Q: The target is a limonene-1,2-epoxide hydrolase domain-containing protein from Sphingobium.

Target sequence: MATPIETVTAFFSGWTGGPGALQELIAKYFTPETVWETIGSETTYGIDQAIDLCNRLENDAPPFKFVLEWSAIAADGDMVLSERIDHYYNLDGSKRTMIKCMAICQVRDGKIVMWRDYFNHSDWAAVLQAPEVAA

Starting minibinder: SKEEAIEQLRFLQEKIAERAEKGEFSGHLFAAFMGILEELSPEDQKDVLEEAFENPVFKKVYEEQMR

A model of the two together, with the target as the first chain:
Amino acid sequence: MATPIETVTAFFSGWTGGPGALQELIAKYFTPETVWETIGSETTYGIDQAIDLCNRLENDAPPFKFVLEWSAIAADGDMVLSERIDHYYNLDGSKRTMIKCMAICQVRDGKIVMWRDYFNHSDWAAVLQAPEVAA
Amino acid sequence: SKEEAIEQLRFLQEKIAERAEKGEFSGHLFAAFMGILEELSPEDQKDVLEEAFENPVFKKVYEEQMR
């Protein structure tokens, strides 16, 4: 059986396939009761709302690939706490920006039942804008 | 810089209004707008909002979120 840290790392490491990748991971790792909370922004309940949020976020920005870099990760029981750097790349492989994020996830039976993210929302504006398309 | 922040705020205001015209709200767009706005001086915040409120669609979104 995967540990809580193994579940969380498997979930986030799959988030590298470009548009649609996170939706596939949500379908695999979320439950109908999963709460995904972005502090200061939106909270989703269950799988369909989470997938809808991902679709909306991808529609807000020029297409991107997401690559994460762990700063630290640790478990306390079924809770996994972390700091990561979310790297956003244009589809041609060029860098767009990065966002530092802290998170807590709760894992049960190899599924994520809660995910709460903390990041500076002013940094999100850079994901929305590429210098070549700002005109 | 102040100039860059103001350009980002104008871009975000337009995106927020565009989504609202489709009946949609994006918490991430609004949170980004507020986060950048709050870094400005109170005088600059007022000037930015006065300009942004010339768009009635954006003004309605802002008032709903800030009530």

A: All structures and binding effects discussed here are computed predictions, and none is a measurement.

Q: How does the first trial, L29K+A31G+A32E in the binder's second helix, fare?

A: It ranks worse than the start, which remains the current lead. Binder Leu29 originally rests against target Asp60 and Leu128, Ala31 against His121, and Ala32 against Trp124. The variant cannot be placed reliably. New charges beside nonpolar surface or a helix-loosening glycine could be responsible.

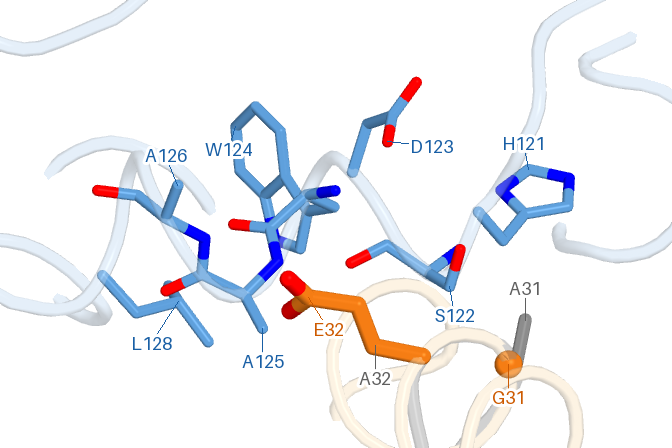
A31G+A32E overlaid on the earlier pose near His121 and Trp124, with old side chains gray, new ones orange and target residues blue. In every panel, a dashed line is a polar contact in that particular model; the description keeps to bonds found in a majority of the models.

Q: What about S41P, in the binder loop after that helix?

A: This swap is expected to enhance affinity and becomes the current lead. Neither serine nor proline keeps steady contact with the target, though binder Arg19 gains a hydrogen bond to the backbone of target Arg56. Proline may stiffen the loop, but the contacts leave the cause open.

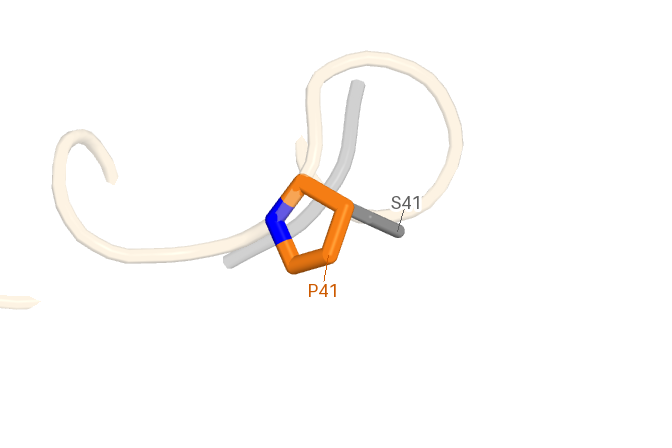
S41P, with no target residue near enough to draw.

Q: And A32R, in the second helix?

A: It ranks far worse, with no dependable binding geometry. Binder Ala32 sits against target Trp124, where a long, charged arginine probably lacks room.

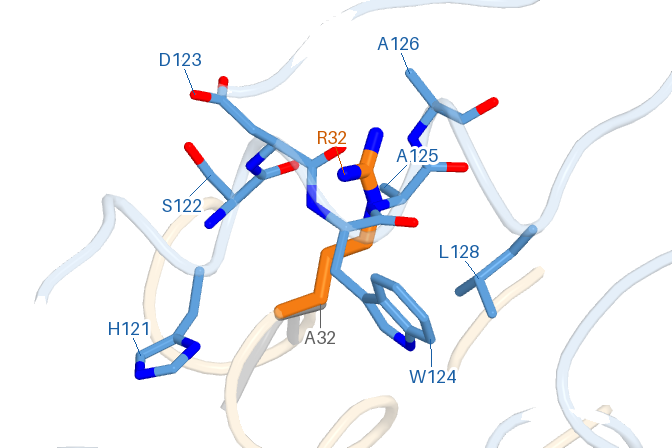
A32R overlaid on the earlier pose near target His121, Trp124 and Ala125.

Q: What does R19P do in the first helix?

A: It is predicted to weaken binding greatly. Binder Arg19 forms a salt bridge with target Asp60, touches Asn59 and hydrogen-bonds to the Arg56 backbone. Proline offers neither charge nor a hydrogen-bond donor and may distort the helix. The variant's placement is uncertain.

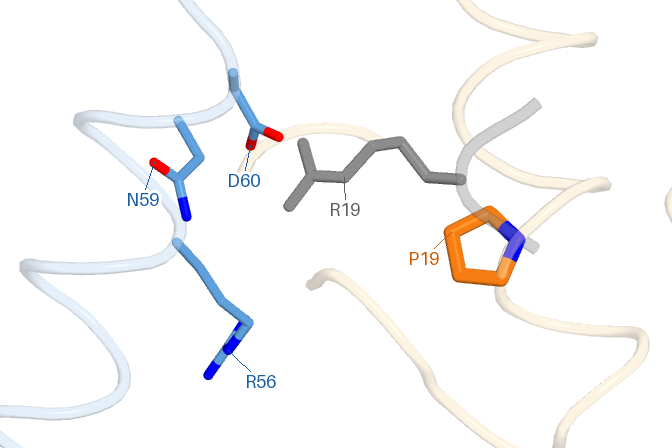
R19P beside target Arg56, Asn59 and Asp60.

Q: How does A5K+H28F+E39L compare?

A: It ranks worse and has no trustworthy pose. In the lead, binder Ala5 makes no steady contact and Glu39 only grazes target Asn120 and Ser122. His28 nestles against target Thr38, Leu57 and Trp124 and hydrogen-bonds to Ser41, making it the natural suspect, though this trial cannot separate the swaps.

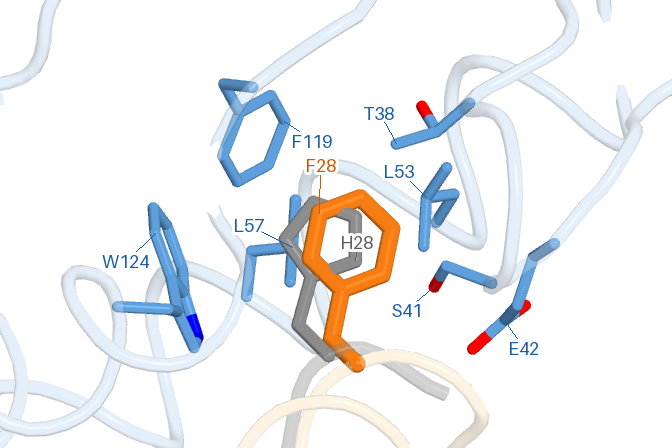
H28F among target Thr38, Ser41, Leu57 and Trp124.

Q: What happens with Q8Y, in the first helix?

A: The variant is expected to be a much weaker binder and finds no convincing fit. Binder Gln8 only brushes target Ala125 and Gln129, so lost contacts explain little. The bulky ring may crowd this edge.

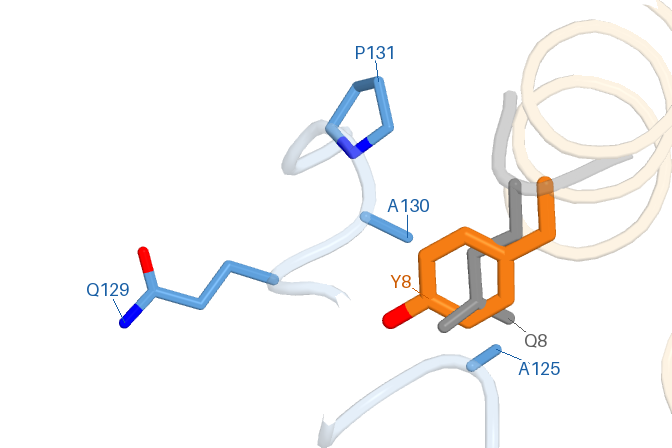
Q8Y near target Ala125 and Gln129.

Q: And G35A, in the second helix?

A: It is predicted to strengthen binding and is carried forward. Binder Gly35 hardly reaches target Ser122, whereas alanine settles against both His121 and Ser122. Binder Phe25 also gains contact with target Glu42. The methyl group plausibly fills a small gap while steadying the helix.

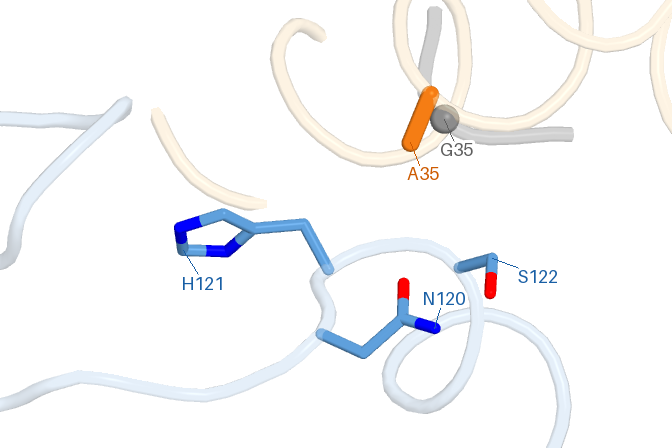
G35A beside target Asn120, His121 and Ser122.

Q: What does H28F do alone?

A: It is expected to reduce affinity. Phenylalanine keeps the binder histidine's neighbours and backbone hydrogen bond, and also reaches target Leu53 and Phe119. However, the side-chain hydrogen bond to target Ser41 disappears, as does binder Phe25's contact with Glu42. That polar interaction seems to be worth more than extra nonpolar contact.

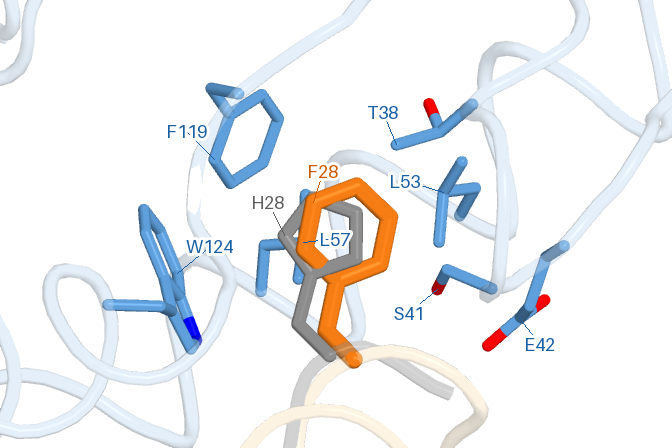
H28F with target Ser41, Leu53, Phe119 and Trp124.

Q: How about F25Y+A31Q+A32R?

A: It ranks far worse, and its pose is unreliable. Binder Phe25, in the loop before the second helix, lies against target Glu42 and hydrogen-bonds through its backbone to Arg56. Ala31 meets target Ser41 and His121, while Ala32 skims Trp124 and nearby residues. Every swap adds bulk, and A32R alone already ranks far worse, so the others cannot be judged.

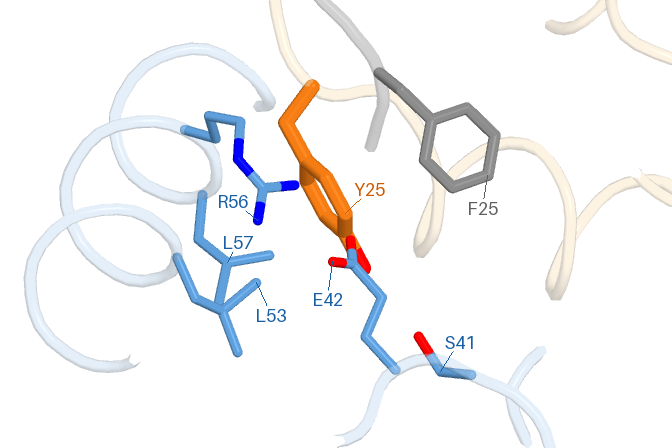
F25Y overlaid on the earlier pose near target Glu42, Arg56 and Leu57.

Q: What about S26L, in that same loop?

A: This is predicted to weaken binding. Binder Ser26 hydrogen-bonds to target Asp60, whereas leucine makes a backbone hydrogen bond to Glu42 instead. Binder Glu24 gains a salt bridge to target Arg56, and Arg19 leans against that residue. But backbone hydrogen bonds linking binder Arg19 and Phe25 to Arg56, and His28 to target Ser41, are lost. The serine seems to hold this network in place.

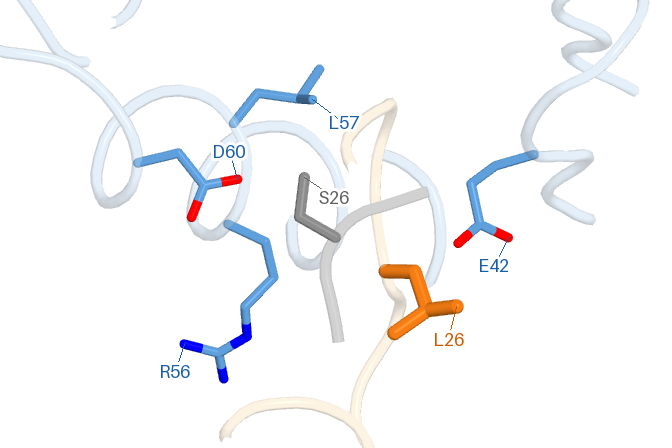
S26L near target Glu42, Arg56 and Asp60.

Q: And L29A, in the second helix?

A: It ranks better and becomes the current lead. Binder Leu29 presses against target Asp60 and Leu128, while alanine only grazes Trp124 and Leu128. Binder Leu12 now reaches target Ala125. Removing bulk may let the helices settle better and spare Asp60 a greasy neighbour.

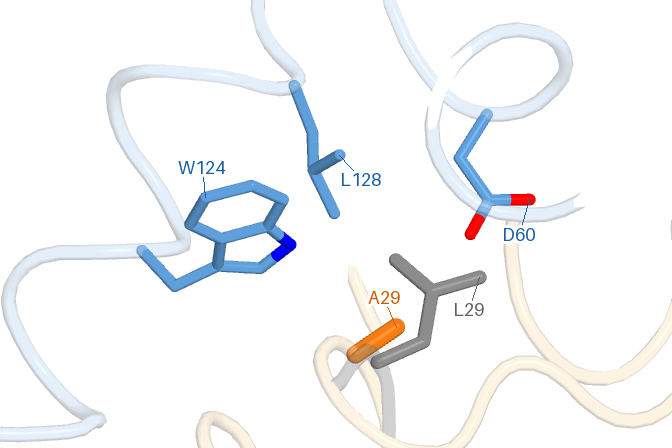
L29A near target Asp60, Trp124 and Leu128.

Q: How does H28F+I36V+E63D fare?

A: It is expected to be a weaker binder. Phe28 again spreads over more target surface but loses the side-chain hydrogen bond to target Ser41, and binder Phe25 loses Glu42. Val36 touches target Ser122 as isoleucine does, and position 63, in the fourth helix, has no steady contact either way. New contacts from binder Lys15 to target Asp60, and Ala32 to Trp124 and Ala125, do not compensate. H28F may account for the decline, given its effect alone.

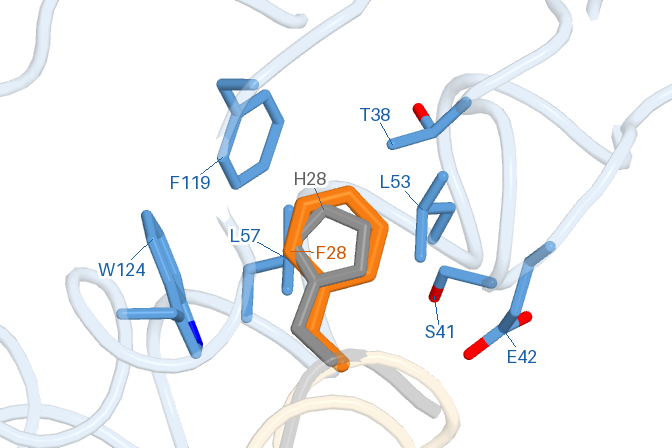
H28F beside target Ser41, Glu42, Leu57 and Trp124.

Q: What comes of L12F+E24K+A29V?

A: Binding is predicted to weaken sharply, with no credible docked arrangement. In the lead, binder Leu12 meets target Ala125, Glu24 lies against Arg56, and Ala29 lightly touches Trp124 and Leu128. Larger side chains at 12 and 29 could crowd the target helix, and lysine could repel Arg56. None is isolated here.

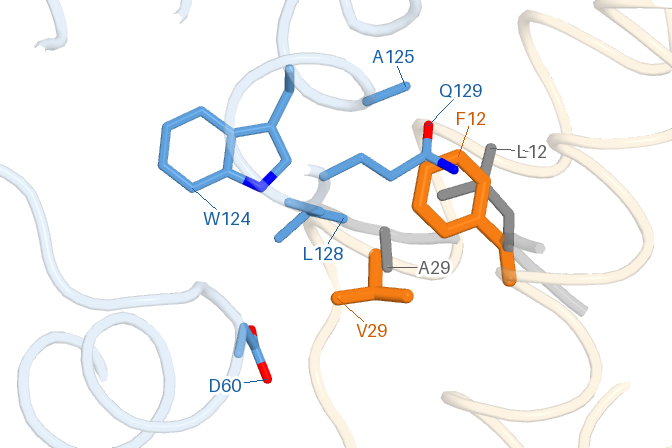
L12F+A29V near target Trp124, Ala125 and Leu128.

Q: What does S26L do now that the lead carries Ala29?

A: It ranks far worse, this time without a reliable pose. Leucine again cannot supply the binder serine's hydrogen bond to target Asp60. That bond may matter more once Leu29 no longer rests on the same residue.

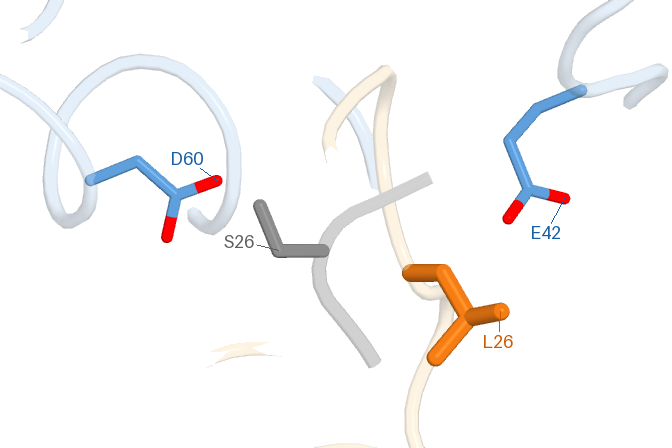
S26L near target Glu42 and Asp60.

Q: And F11K+R19E+A32S?

A: These swaps are expected to reduce affinity greatly, and the placement becomes doubtful. Binder Phe11 covers target Leu128 and Gln129, Arg19 pairs with Asp60 and touches Asn59, and Ala32 skims the helix bearing Trp124. Lysine removes an aromatic surface, glutamate puts like charges together, and serine adds polarity. Any of these could contribute.

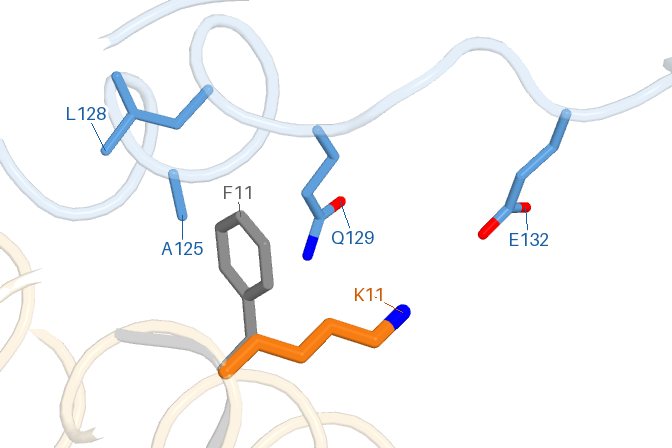
F11K overlaid on the earlier pose near target Leu128 and Gln129.

Q: How about A5T, early in the first helix?

A: It ranks about the same, so the lead keeps alanine. Neither residue makes steady contact with the target, consistent with a position outside the interface.

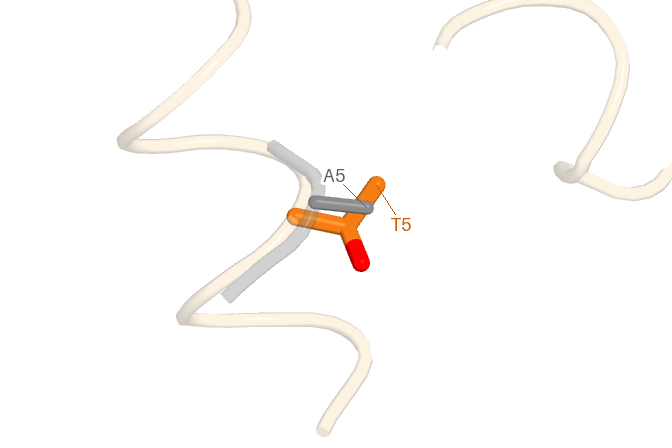
A5T, with no target residue within drawing range.

Q: What does S1G+K15L+E24L do?

A: The variant is expected to be a stronger binder and takes over as the current lead. Binder position 1 has no steady contact before or after. Lys15 hydrogen-bonds to the backbone of target Asp60, whereas Leu15 only brushes Asp60 and Leu128. Glu24 lies against target Arg56, whereas Leu24 grazes Asn59. These lighter contacts do not explain the gain, and no single swap can take the credit.

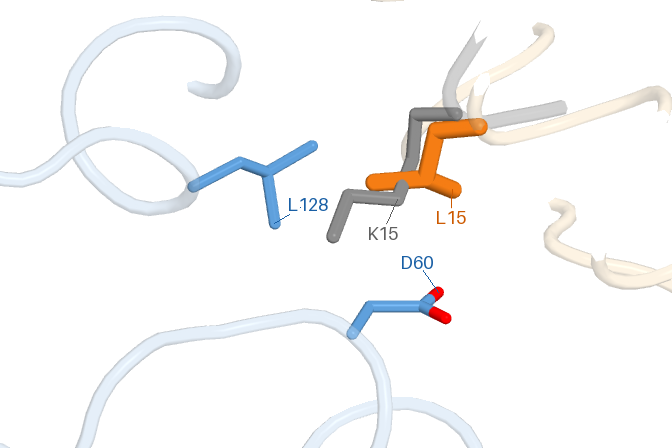
K15L near target Asp60 and Leu128.

Q: And F25E, in the binder's loop?

A: It is predicted to weaken binding substantially, leaving the pose unresolved. Binder Phe25 lays its ring against target Glu42 and makes a backbone hydrogen bond to Arg56. Glutamate gives up that broad surface and probably repels Glu42.

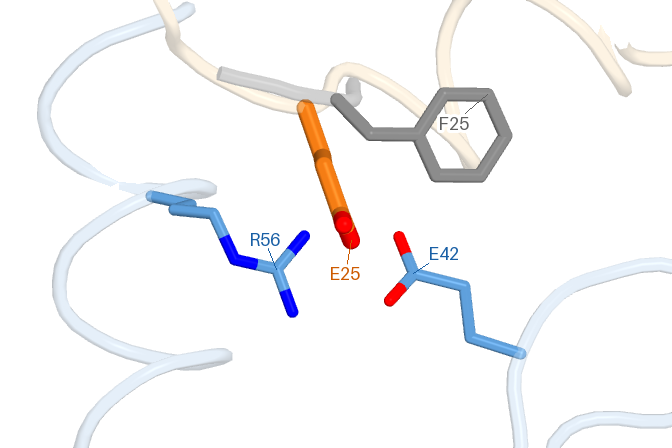
F25E near target Glu42 and Arg56.

Q: What about I36V alone, in the second helix?

A: It ranks worse. Valine still touches target Ser122, binder Ala32 gains contact with Trp124 and Ala125, and binder Glu39 gains a hydrogen bond to Ser122. The contacts do not account for the decline, although valine's smaller size and lower helix preference might. This swap may also contribute to the result for H28F+I36V+E63D.

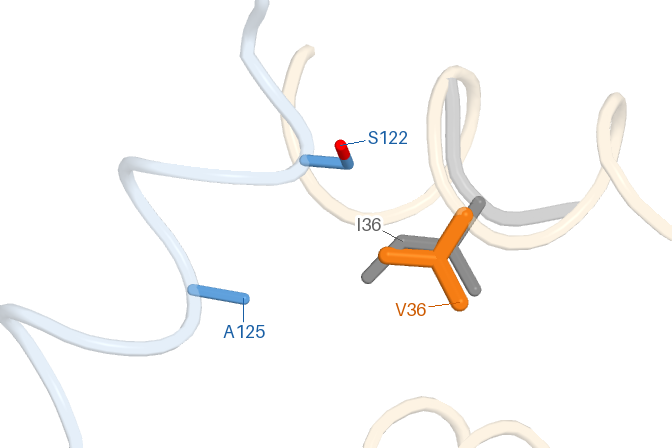
I36V near target Ser122 and Ala125.

Q: Which design ranks best overall?

A: The one carrying S1G+K15L+E24L+L29A+G35A+S41P. It ranks far better than the start, and its interface is predicted with confidence.

Its sequence is: GKEEAIEQLRFLQELIAERAEKGLFSGHAFAAFMAILEELPPEDQKDVLEEAFENPVFKKVYEEQMR

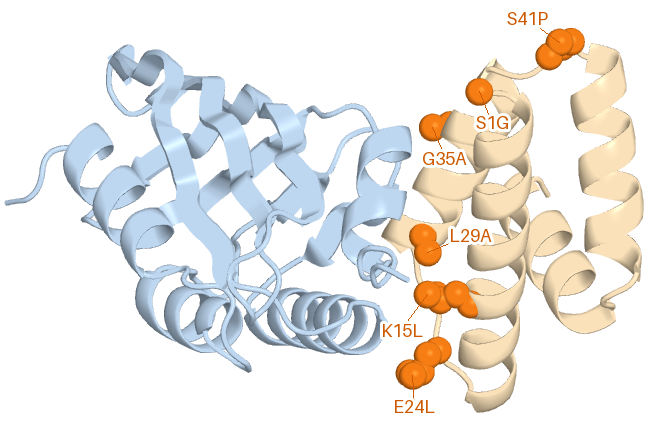
The final complex, with the target pale blue, the binder pale orange and side chains changed from the start as orange spheres.

Q: What does this target want from a binder?

A: The predictions favor a polar network around target Asp60 and Ser41. Binder Arg19 supplies a positive charge and Ser26 a small hydrogen-bonding side chain, both facing Asp60. The Gly27 backbone bonds to target Ser41 and Glu42. His28 combines a ring against target Thr38, Leu57 and Trp124 with a side-chain hydrogen bond to Ser41, and binder Phe25 provides an aromatic surface against Glu42.

Along the target helix from His121 to Gln129, they favor closely fitted nonpolar groups: alanine at binder positions 29 and 35, and isoleucine over valine at 36. Binder Phe11, Leu12, Ala31 and Ala32 also line this surface, though only position 32 is tested alone. Pro41 helps the ranking without steady target contact, while Gly1, Leu15 and Leu24 are supported only as a group.

The predictions argue against arginine at binder position 32, tyrosine at 8, proline at 19 and glutamate at 25, and against trading the hydrogen bonds of Ser26 or His28 for nonpolar bulk. Added contacts alone do not reliably mean stronger predicted binding.